Nanobody design against a Nitratiruptor acylphosphatase

The site on this acylphosphatase, from an unclassified Nitratiruptor, mixes oily side chains with charged and polar ones across its helices and nearby loops. A binder has to cover the nonpolar surface without stranding polar groups that would otherwise bond to water. The binder here is a nanobody of 116 residues. All structures and outcomes below are computed, and none comes from an affinity measurement.

Target sequence: MKNCRCRVYGRVQGVWFRKFTQNIANELGVSGWVRNMPDGSVEIEASMPKNVWPKFYEAIKQGPPLARVDRIEVEDIDKSYSGGFEVVR

Starting nanobody: QVQLVESGGGLVRTGGSLRLSCAASGSTGRIVYFKWYRQAPGLQREWIATIINKDLVLYASSVEGRFTGSRENEETVYLYLNNLEPEDTAVYYCEVWLGPSEKDYWGQGTQVTVSS

The two are predicted to dock like this:
Amino acid sequence: MKNCRCRVYGRVQGVWFRKFTQNIANELGVSGWVRNMPDGSVEIEASMPKNVWPKFYEAIKQGPPLARVDRIEVEDIDKSYSGGFEVVR
Amino acid sequence: QVQLVESGGGLVRTGGSLRLSCAASGSTGRIVYFKWYRQAPGLQREWIATIINKDLVLYASSVEGRFTGSRENEETVYLYLNNLEPEDTAVYYCEVWLGPSEKDYWGQGTQVTVSS
């Protein structure tokens, strides 16, 4: 299992990024959450099979059409999620 | 209103190939992505592929390596079905997402039947 925290920088708020991420996560079977951060970035914590990670990463790197993803910081975490993928506040 | 028309289904032998098309009309050019789903008789709808743009397509593991999605332009996508097997028999549907403020749009589907 891959358990990670991702911090996504760029023009990523106000462009449907969180809902896009939720839709992709549901298709791929990724559990966790996504939220907007006060600094304009988006934060994700997610759990998925290791073979799913490259697909998920490429999707969030691309983002929806109006987004511009400049940088993603990724770190492994100990917390594990199951169930669905949520957009949180 | 957006209208979706799937086409290209038909009867094909095991090992055969088909190209499905999905054409959207009435859109404002704001389609975020296209999705392909299929539904076999008596089964739940199964996600097949999400076509985000010409360079990025996500596939379900059940079809990866055999099916190829492509985006021809803002309003048209294809799904190439290769090495078809009888379990690929289903109605194939196209869906578009225009954003959270818009409803999801679905076509009527196109039947794919794979004979042994």

Residues are numbered sequentially along each chain, not by an antibody scheme. The target's helices present Phe20, Ile24, Leu28 and Ala59 among Lys19, Asn23, Glu27, Lys55 and Gln62, while its loops supply Trp16, Pro65 and Leu66. In the starting model, the nanobody's CDR1 reaches Phe20, Asn23, Glu27 and Pro65, its CDR2 meets Ile24, Glu27, Glu58 and Gln62, and its CDR3 lies against Trp16, Lys19 and Phe20. Each variant edits the running best, initially the starting nanobody, and is compared with it.

1. Leu56→Arg changes a CDR2 residue that packs against the target's Glu58. The edit is predicted to weaken binding and is dropped. The model cannot place this variant with confidence, so there are no new contacts to interpret. Arginine beside glutamate suggests a salt bridge, but a nearby opposite charge does not guarantee one, and this spot may suit a nonpolar side chain better.

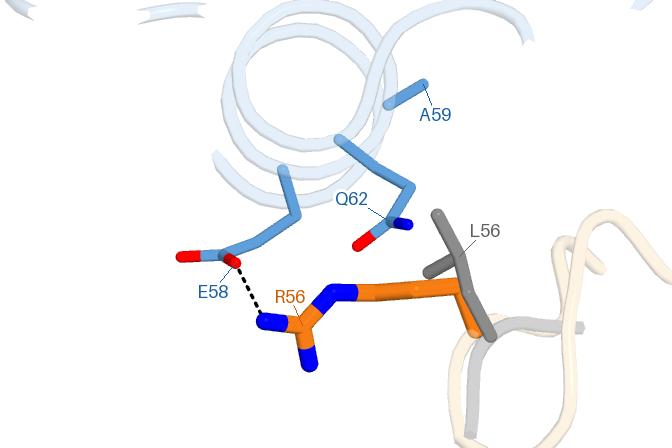
Leu56→Arg is shown with the target's Glu58, Ala59 and Gln62, with the old side chain in gray, the new one in orange and target residues in blue. Throughout, dashed lines are the polar contacts of just the one model drawn; some don't hold up in repeat predictions, and the text doesn't count them.

2. Leu58→Ile moves the branch point of a CDR2 side chain resting on the target's Ile24. Predicted affinity is essentially unchanged, and leucine stays. Isoleucine keeps Ile24 and adds the target's Leu28, while the nanobody's Val32 picks up the target's Trp16. This nonpolar patch appears to accept either isomer, and the extra contacts bring no clear benefit.

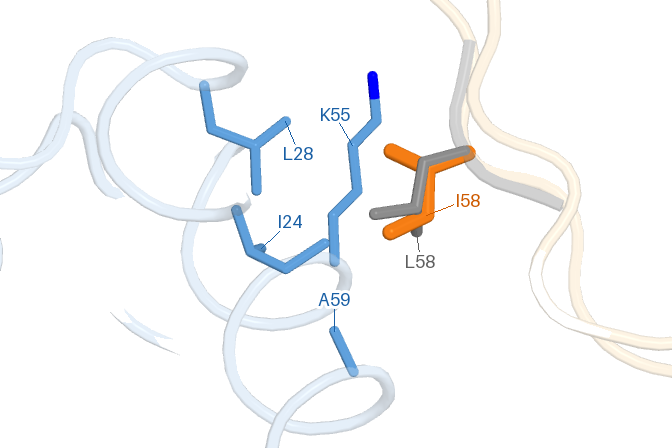
Leu58→Ile is shown with the target's Ile24, Leu28, Lys55 and Ala59.

3. Pro100→Met puts a long, flexible side chain in place of a CDR3 proline that lies against the target's Trp16 and Lys19. The variant is about level by the score and is not kept. Methionine only grazes Trp16, but the nanobody's Trp97 now packs against that ring, its Gly99 backbone hydrogen-bonds to it, and its Arg30 reaches the target's Pro65. These gains may offset the lost proline contacts.

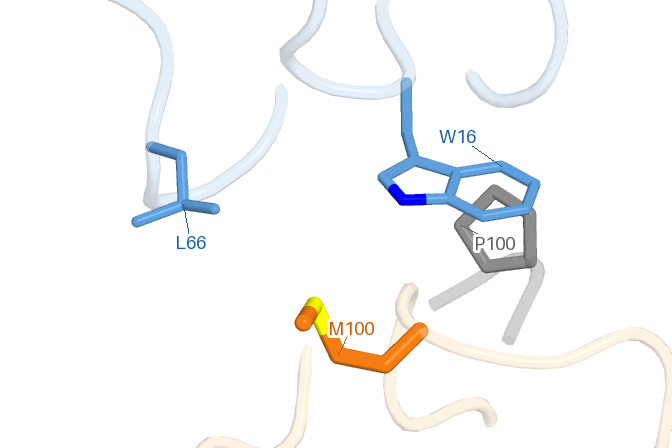
Pro100→Met is shown with the target's Trp16 and Leu66, the old binder overlaid on the new pose.

4. Pro100→Ser tries a small polar residue at the same position, again removing the proline from the target's Trp16 and Lys19. By the model, the variant is about as likely to bind as the running best, so proline remains. Serine scarcely reaches Trp16, and the nanobody's Arg30, Trp97 and Gly99 make the same gains as with methionine. Since two such different replacements behave alike, the rearrangement probably comes from releasing proline's backbone constraint.

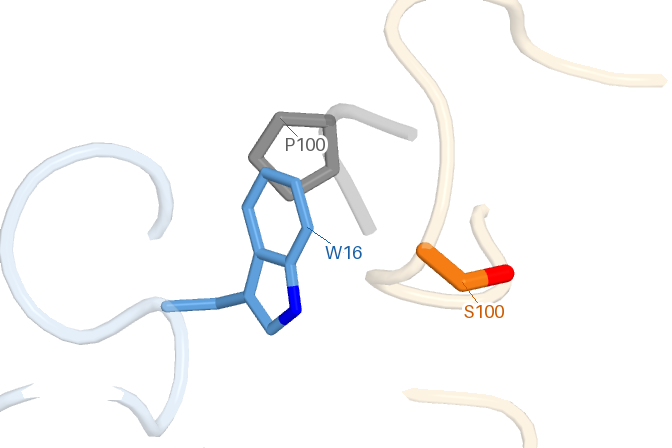
Pro100→Ser is shown with the target's Trp16, the old binder overlaid on the new pose.

5. Gly99→Leu adds a side chain at a CDR3 position with no steady target contact. Predicted affinity increases, and the variant becomes the running best. Leu99 packs against the target's Trp16, as does the nanobody's Trp97, while its Pro100 gives up that contact. The likely benefit is better coverage of the broad indole ring, to which leucine offers a nonpolar surface that glycine lacks.

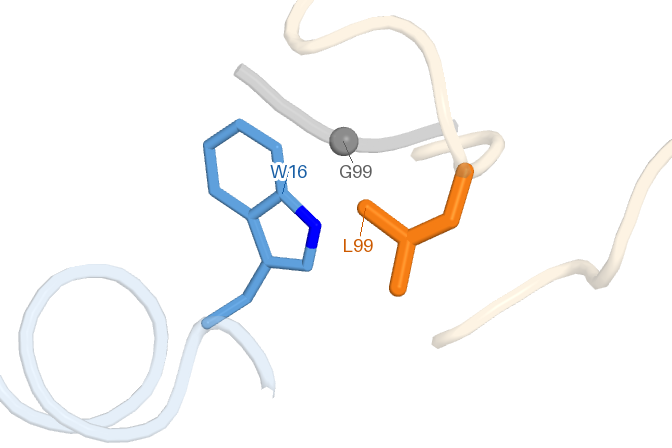
Gly99→Leu is shown with the target's Trp16.

6. Tyr33→Trp enlarges a CDR1 aromatic that packs against the target's Phe20 and hydrogen-bonds to its Asn23. The variant is inferior by the score, and tyrosine is retained. Tryptophan touches both residues but loses the hydrogen bond. Elsewhere, the nanobody's Lys35 bonds to Asn23, and its Ile52 and Leu56 gain the target's Phe20 and Ala59, respectively. The larger ring may push its neighbors into a less favorable arrangement, though the contacts alone do not establish this.

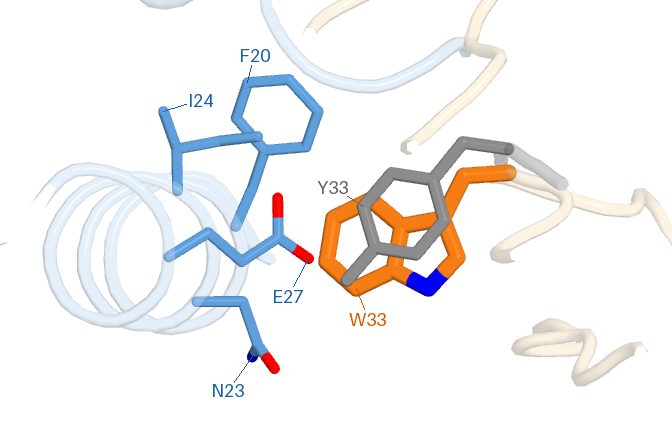
Tyr33→Trp is shown with the target's Phe20, Asn23, Ile24 and Glu27.

7. Ile52→Tyr alters a CDR2 residue that only brushes the target's Phe20, Ile24, Ala59 and Gln62. This edit is predicted to strengthen binding and joins Leu99 in the running best. The new ring packs against Phe20 and Ile24, and the tyrosine hydrogen-bonds to the target's Asn23 and Glu27. Around it, the nanobody's Tyr33 loses Phe20 and its bond to Asn23, and its Thr50 packs against Glu27. Its Leu56 moves from the target's Glu58 to Ala59, and its Leu58 gains the target's Leu28. Tyrosine seems to match the mixed surface, with a ring to fill loosely occupied nonpolar space and a hydroxyl for the polar edge.

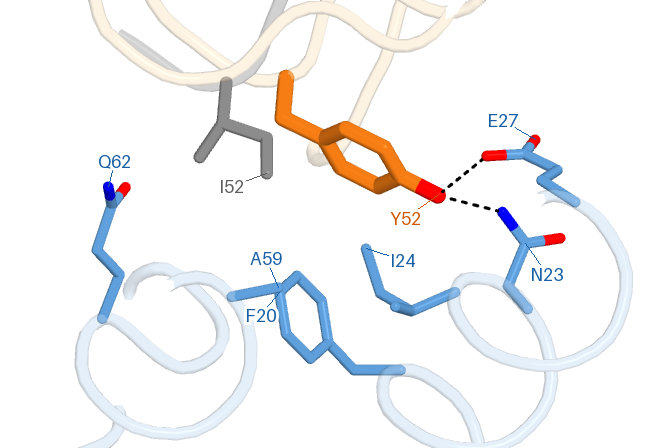
Ile52→Tyr is shown with the target's Phe20, Asn23, Ile24, Glu27, Ala59 and Gln62.

8. Thr50→Ala trims a CDR2 residue that both packs against and hydrogen-bonds to the target's Glu27. The model rates the variant less likely to bind, and threonine stays. Alanine makes only marginal contact with Glu27, although the nanobody's Tyr52 now packs against it. A partly covered carboxylate needs hydrogen-bond donors, so losing the threonine hydroxyl is a plausible cost, together with the lost packing.

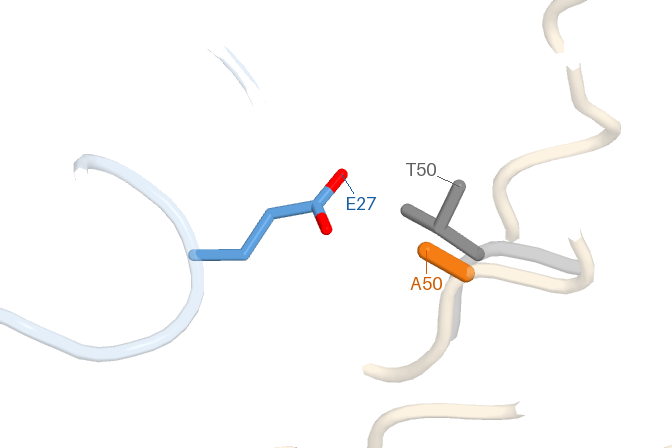
Thr50→Ala is shown with the target's Glu27.

9. Leu56→Val shortens the CDR2 side chain that now rests on the target's Ala59. Predicted affinity decreases, and the edit is set aside. Valine still touches Ala59 and adds the target's Gln62, so the contacts do not explain the decline. Taken with the arginine variant, the result suggests that leucine's size and shape matter here, beyond simply being nonpolar.

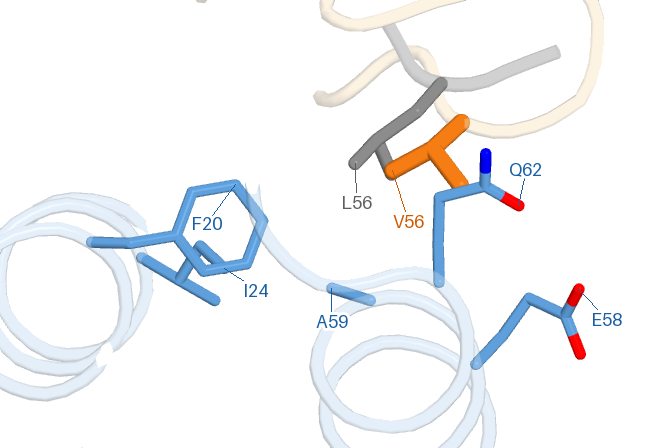
Leu56→Val is shown with the target's Phe20, Ile24, Glu58, Ala59 and Gln62.

10. Lys54→Gly removes a charged CDR2 side chain that has no lasting contact with the target. The score is much the same, and the running best keeps lysine. Glycine lightly touches the target's Gln62. The nanobody's Asn53 gains a backbone hydrogen bond to Gln62 and packs against the target's Pro65, while its Tyr52 packs against the target's Glu27. A more flexible loop may form these contacts at the price of being harder to hold in place.

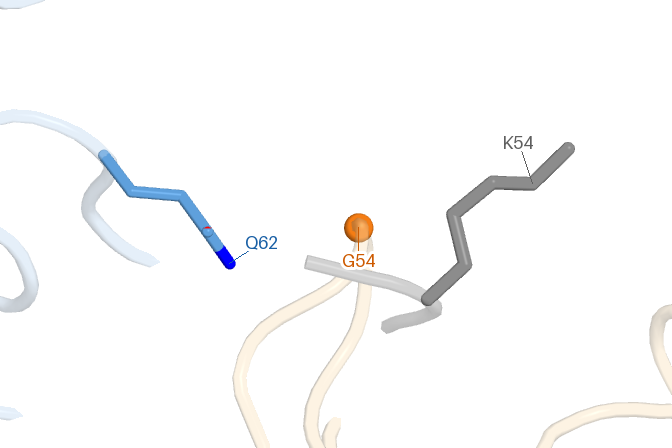
Lys54→Gly is shown with the target's Gln62, the old binder overlaid on the new pose.

11. Ser101→Gly removes a CDR3 side chain that likewise makes no steady target contact. The variant is predicted to bind more weakly and is not carried forward. Glycine also stays clear of the target, but the nanobody's Trp97 loses the target's Trp16 and its Val32 loses Pro65. Its Asp55 gains a backbone hydrogen bond to the target's Gln62, and its Leu58 regains Ile24. The effect is probably indirect, with serine helping to hold CDR3 in the shape that covers Trp16.

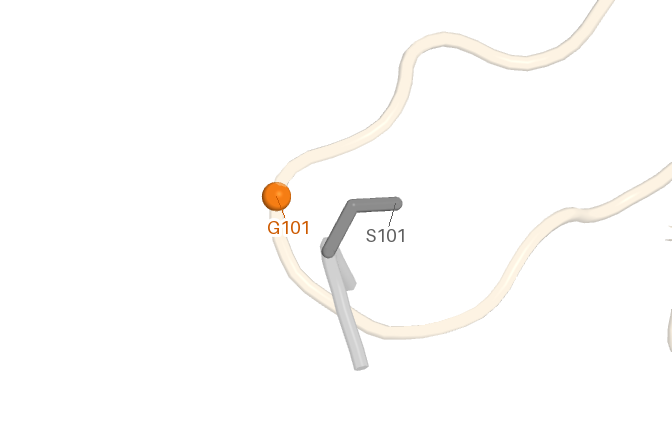
Ser101→Gly is shown, with no target residue close enough to be drawn.

12. Tyr52→Trp enlarges the CDR2 ring that packs against the target's Phe20 and Ile24 and hydrogen-bonds to its Asn23 and Glu27. Predicted affinity decreases sharply, so tyrosine remains. Tryptophan packs against Phe20, Asn23 and Ile24 but makes neither hydrogen bond. Its indole NH apparently cannot stand in for the hydroxyl, and the bulkier ring may cover polar groups without giving them a partner.

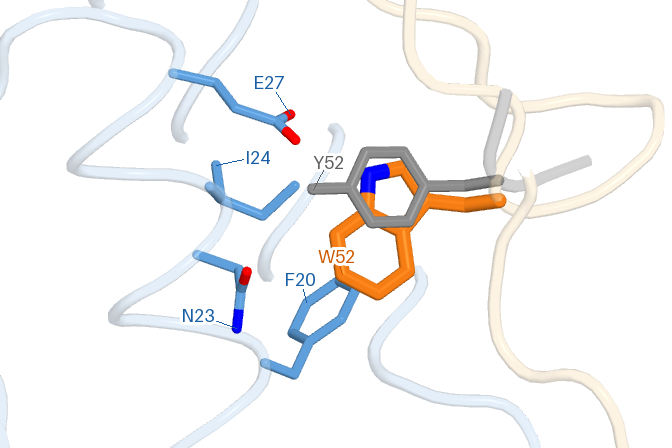
Tyr52→Trp is shown with the target's Phe20, Asn23, Ile24 and Glu27.

13. Trp97→Thr puts a small polar residue in place of the CDR3 ring spanning the target's Trp16, Lys19 and Phe20. By the score this variant is inferior, and it is discarded. Threonine has no steady contact with the target. The nanobody's Val32 also loses the target's Pro65, while its Leu58 gains Ile24. Threonine is probably too short to replace a ring that covers two aromatics and the lysine between them.

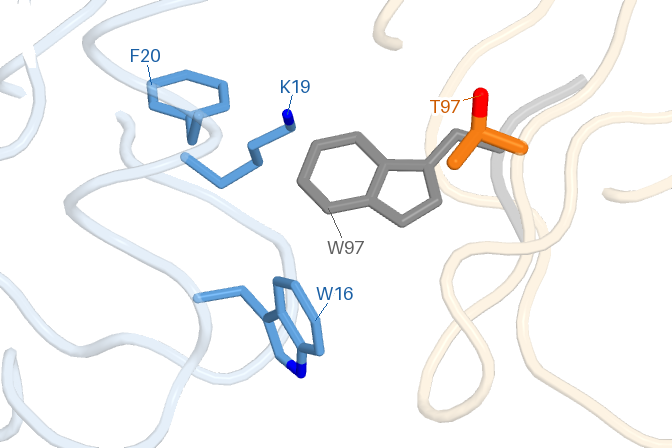
Trp97→Thr is shown with the target's Trp16, Lys19 and Phe20.

14. Asn53→Ser shortens a CDR2 residue that hydrogen-bonds to the target's Gln62. The variant is more likely to bind, by the model, and becomes the running best, retaining Tyr52 and Leu99. Serine preserves the bond, and the nanobody's Leu56 now packs against Gln62 too. The smaller side chain may let the loop settle closer. The added contact is unlikely to be the whole reason, since Val56 also reached Gln62 and fared worse.

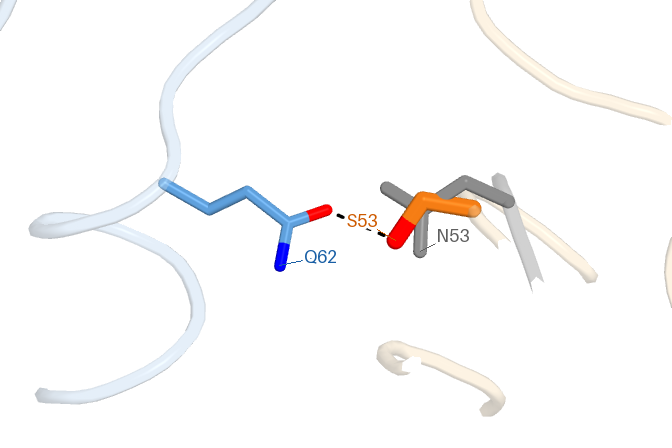
Asn53→Ser is shown with the target's Gln62.

15. Tyr33→Trp is tried again, now that this CDR1 tyrosine only skims the target's Asn23. The edit is predicted to weaken binding and is left out. Tryptophan packs against Asn23, and the nanobody's Lys35 again hydrogen-bonds to that residue. However, its Val32, Trp97 and Leu99 lose the target's Pro65, Phe20 and Leu66, respectively. With tyrosine's own hydrogen bond already gone, disturbance from the extra bulk is the reading that best fits both attempts.

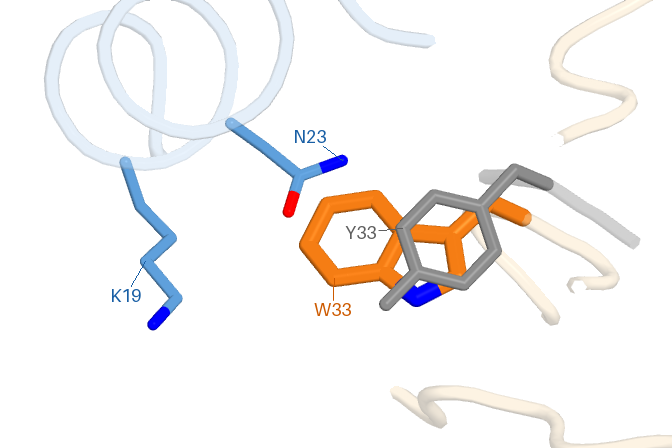
Tyr33→Trp is shown with the target's Lys19 and Asn23.

16. Tyr52→Leu substitutes an aliphatic side chain for the CDR2 ring, which in this running best packs against the target's Phe20, Ile24 and Glu27 and hydrogen-bonds to Glu27. The variant is less likely to bind, by the model, and tyrosine is kept. Leucine touches Phe20, Ile24 and Ala59 and bonds through its backbone to the target's Gln62, but it loses Glu27. The nanobody's Tyr33 recovers its bond to the target's Asn23, and its Lys35 packs against Glu27. Its Leu56 returns from Ala59 to the target's Glu58, and its Leu58 loses Leu28. Isoleucine, tryptophan and leucine all lack tyrosine's bond to Glu27, which suggests that nonpolar packing alone is not enough here.

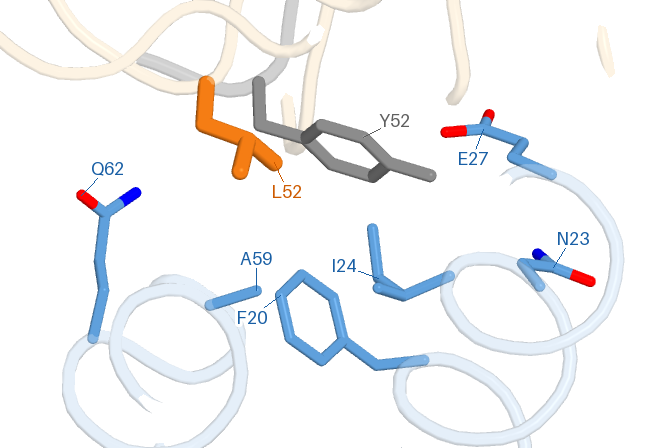
Tyr52→Leu is shown with the target's Phe20, Asn23, Ile24, Glu27, Ala59 and Gln62.

The best design overall is variant 14, carrying Ile52→Tyr/Asn53→Ser/Gly99→Leu. It is far superior to the starting nanobody by the score, and its predicted interface is moderately confident.

Final nanobody: QVQLVESGGGLVRTGGSLRLSCAASGSTGRIVYFKWYRQAPGLQREWIATIYSKDLVLYASSVEGRFTGSRENEETVYLYLNNLEPEDTAVYYCEVWLLPSEKDYWGQGTQVTVSS

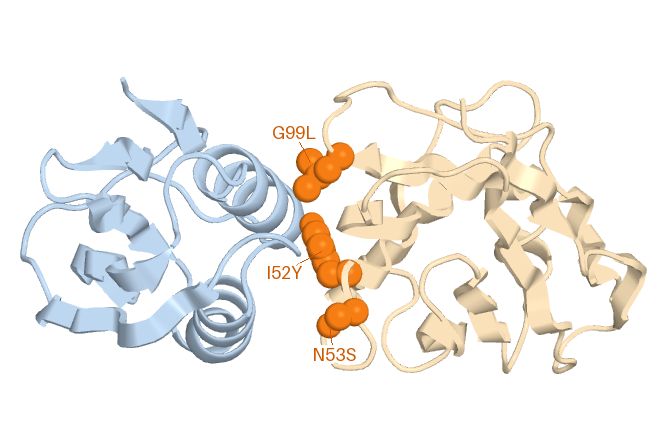
The whole final complex is shown with the target in pale blue, the binder in pale orange and the side chains that differ from the start as orange spheres.

On the target's helices, the predictions favor a side chain that is both aromatic and polar: tyrosine at nanobody position 52 covers the target's Phe20 and Ile24 while bonding to its Glu27. That glutamate also takes a favored hydrogen bond from the nanobody's Thr50, a salt bridge from its Lys35 and packing from its Trp47. The target's Gln62 is best served, among the residues tried, by a small hydrogen-bonding serine at position 53, with leucine at 56 lying against Ala59 and Gln62. Position 58 accepts leucine or isoleucine near the target's Ile24 and Leu28.

Around the target's Trp16, the predictions favor substantial nonpolar side chains, with the nanobody's Trp97 extending to Lys19 and Phe20 and its Leu99 to Leu66. The final model also places the nanobody's Arg30 and Val32 against the target's Pro65, and pairs its Glu64 and Glu102 with the target's Lys55 and Lys19, though no edit tests these residues. Nanobody positions 54 and 100 tolerate the substitutions tried. The predictions argue against tryptophan at 33 and especially at 52, aliphatic residues at 52, arginine or valine at 56, alanine at 50, threonine at 97 and glycine at 101. They favor covering this site's nonpolar surface while keeping its polar groups paired, and extra contacts alone are no assurance of higher predicted affinity.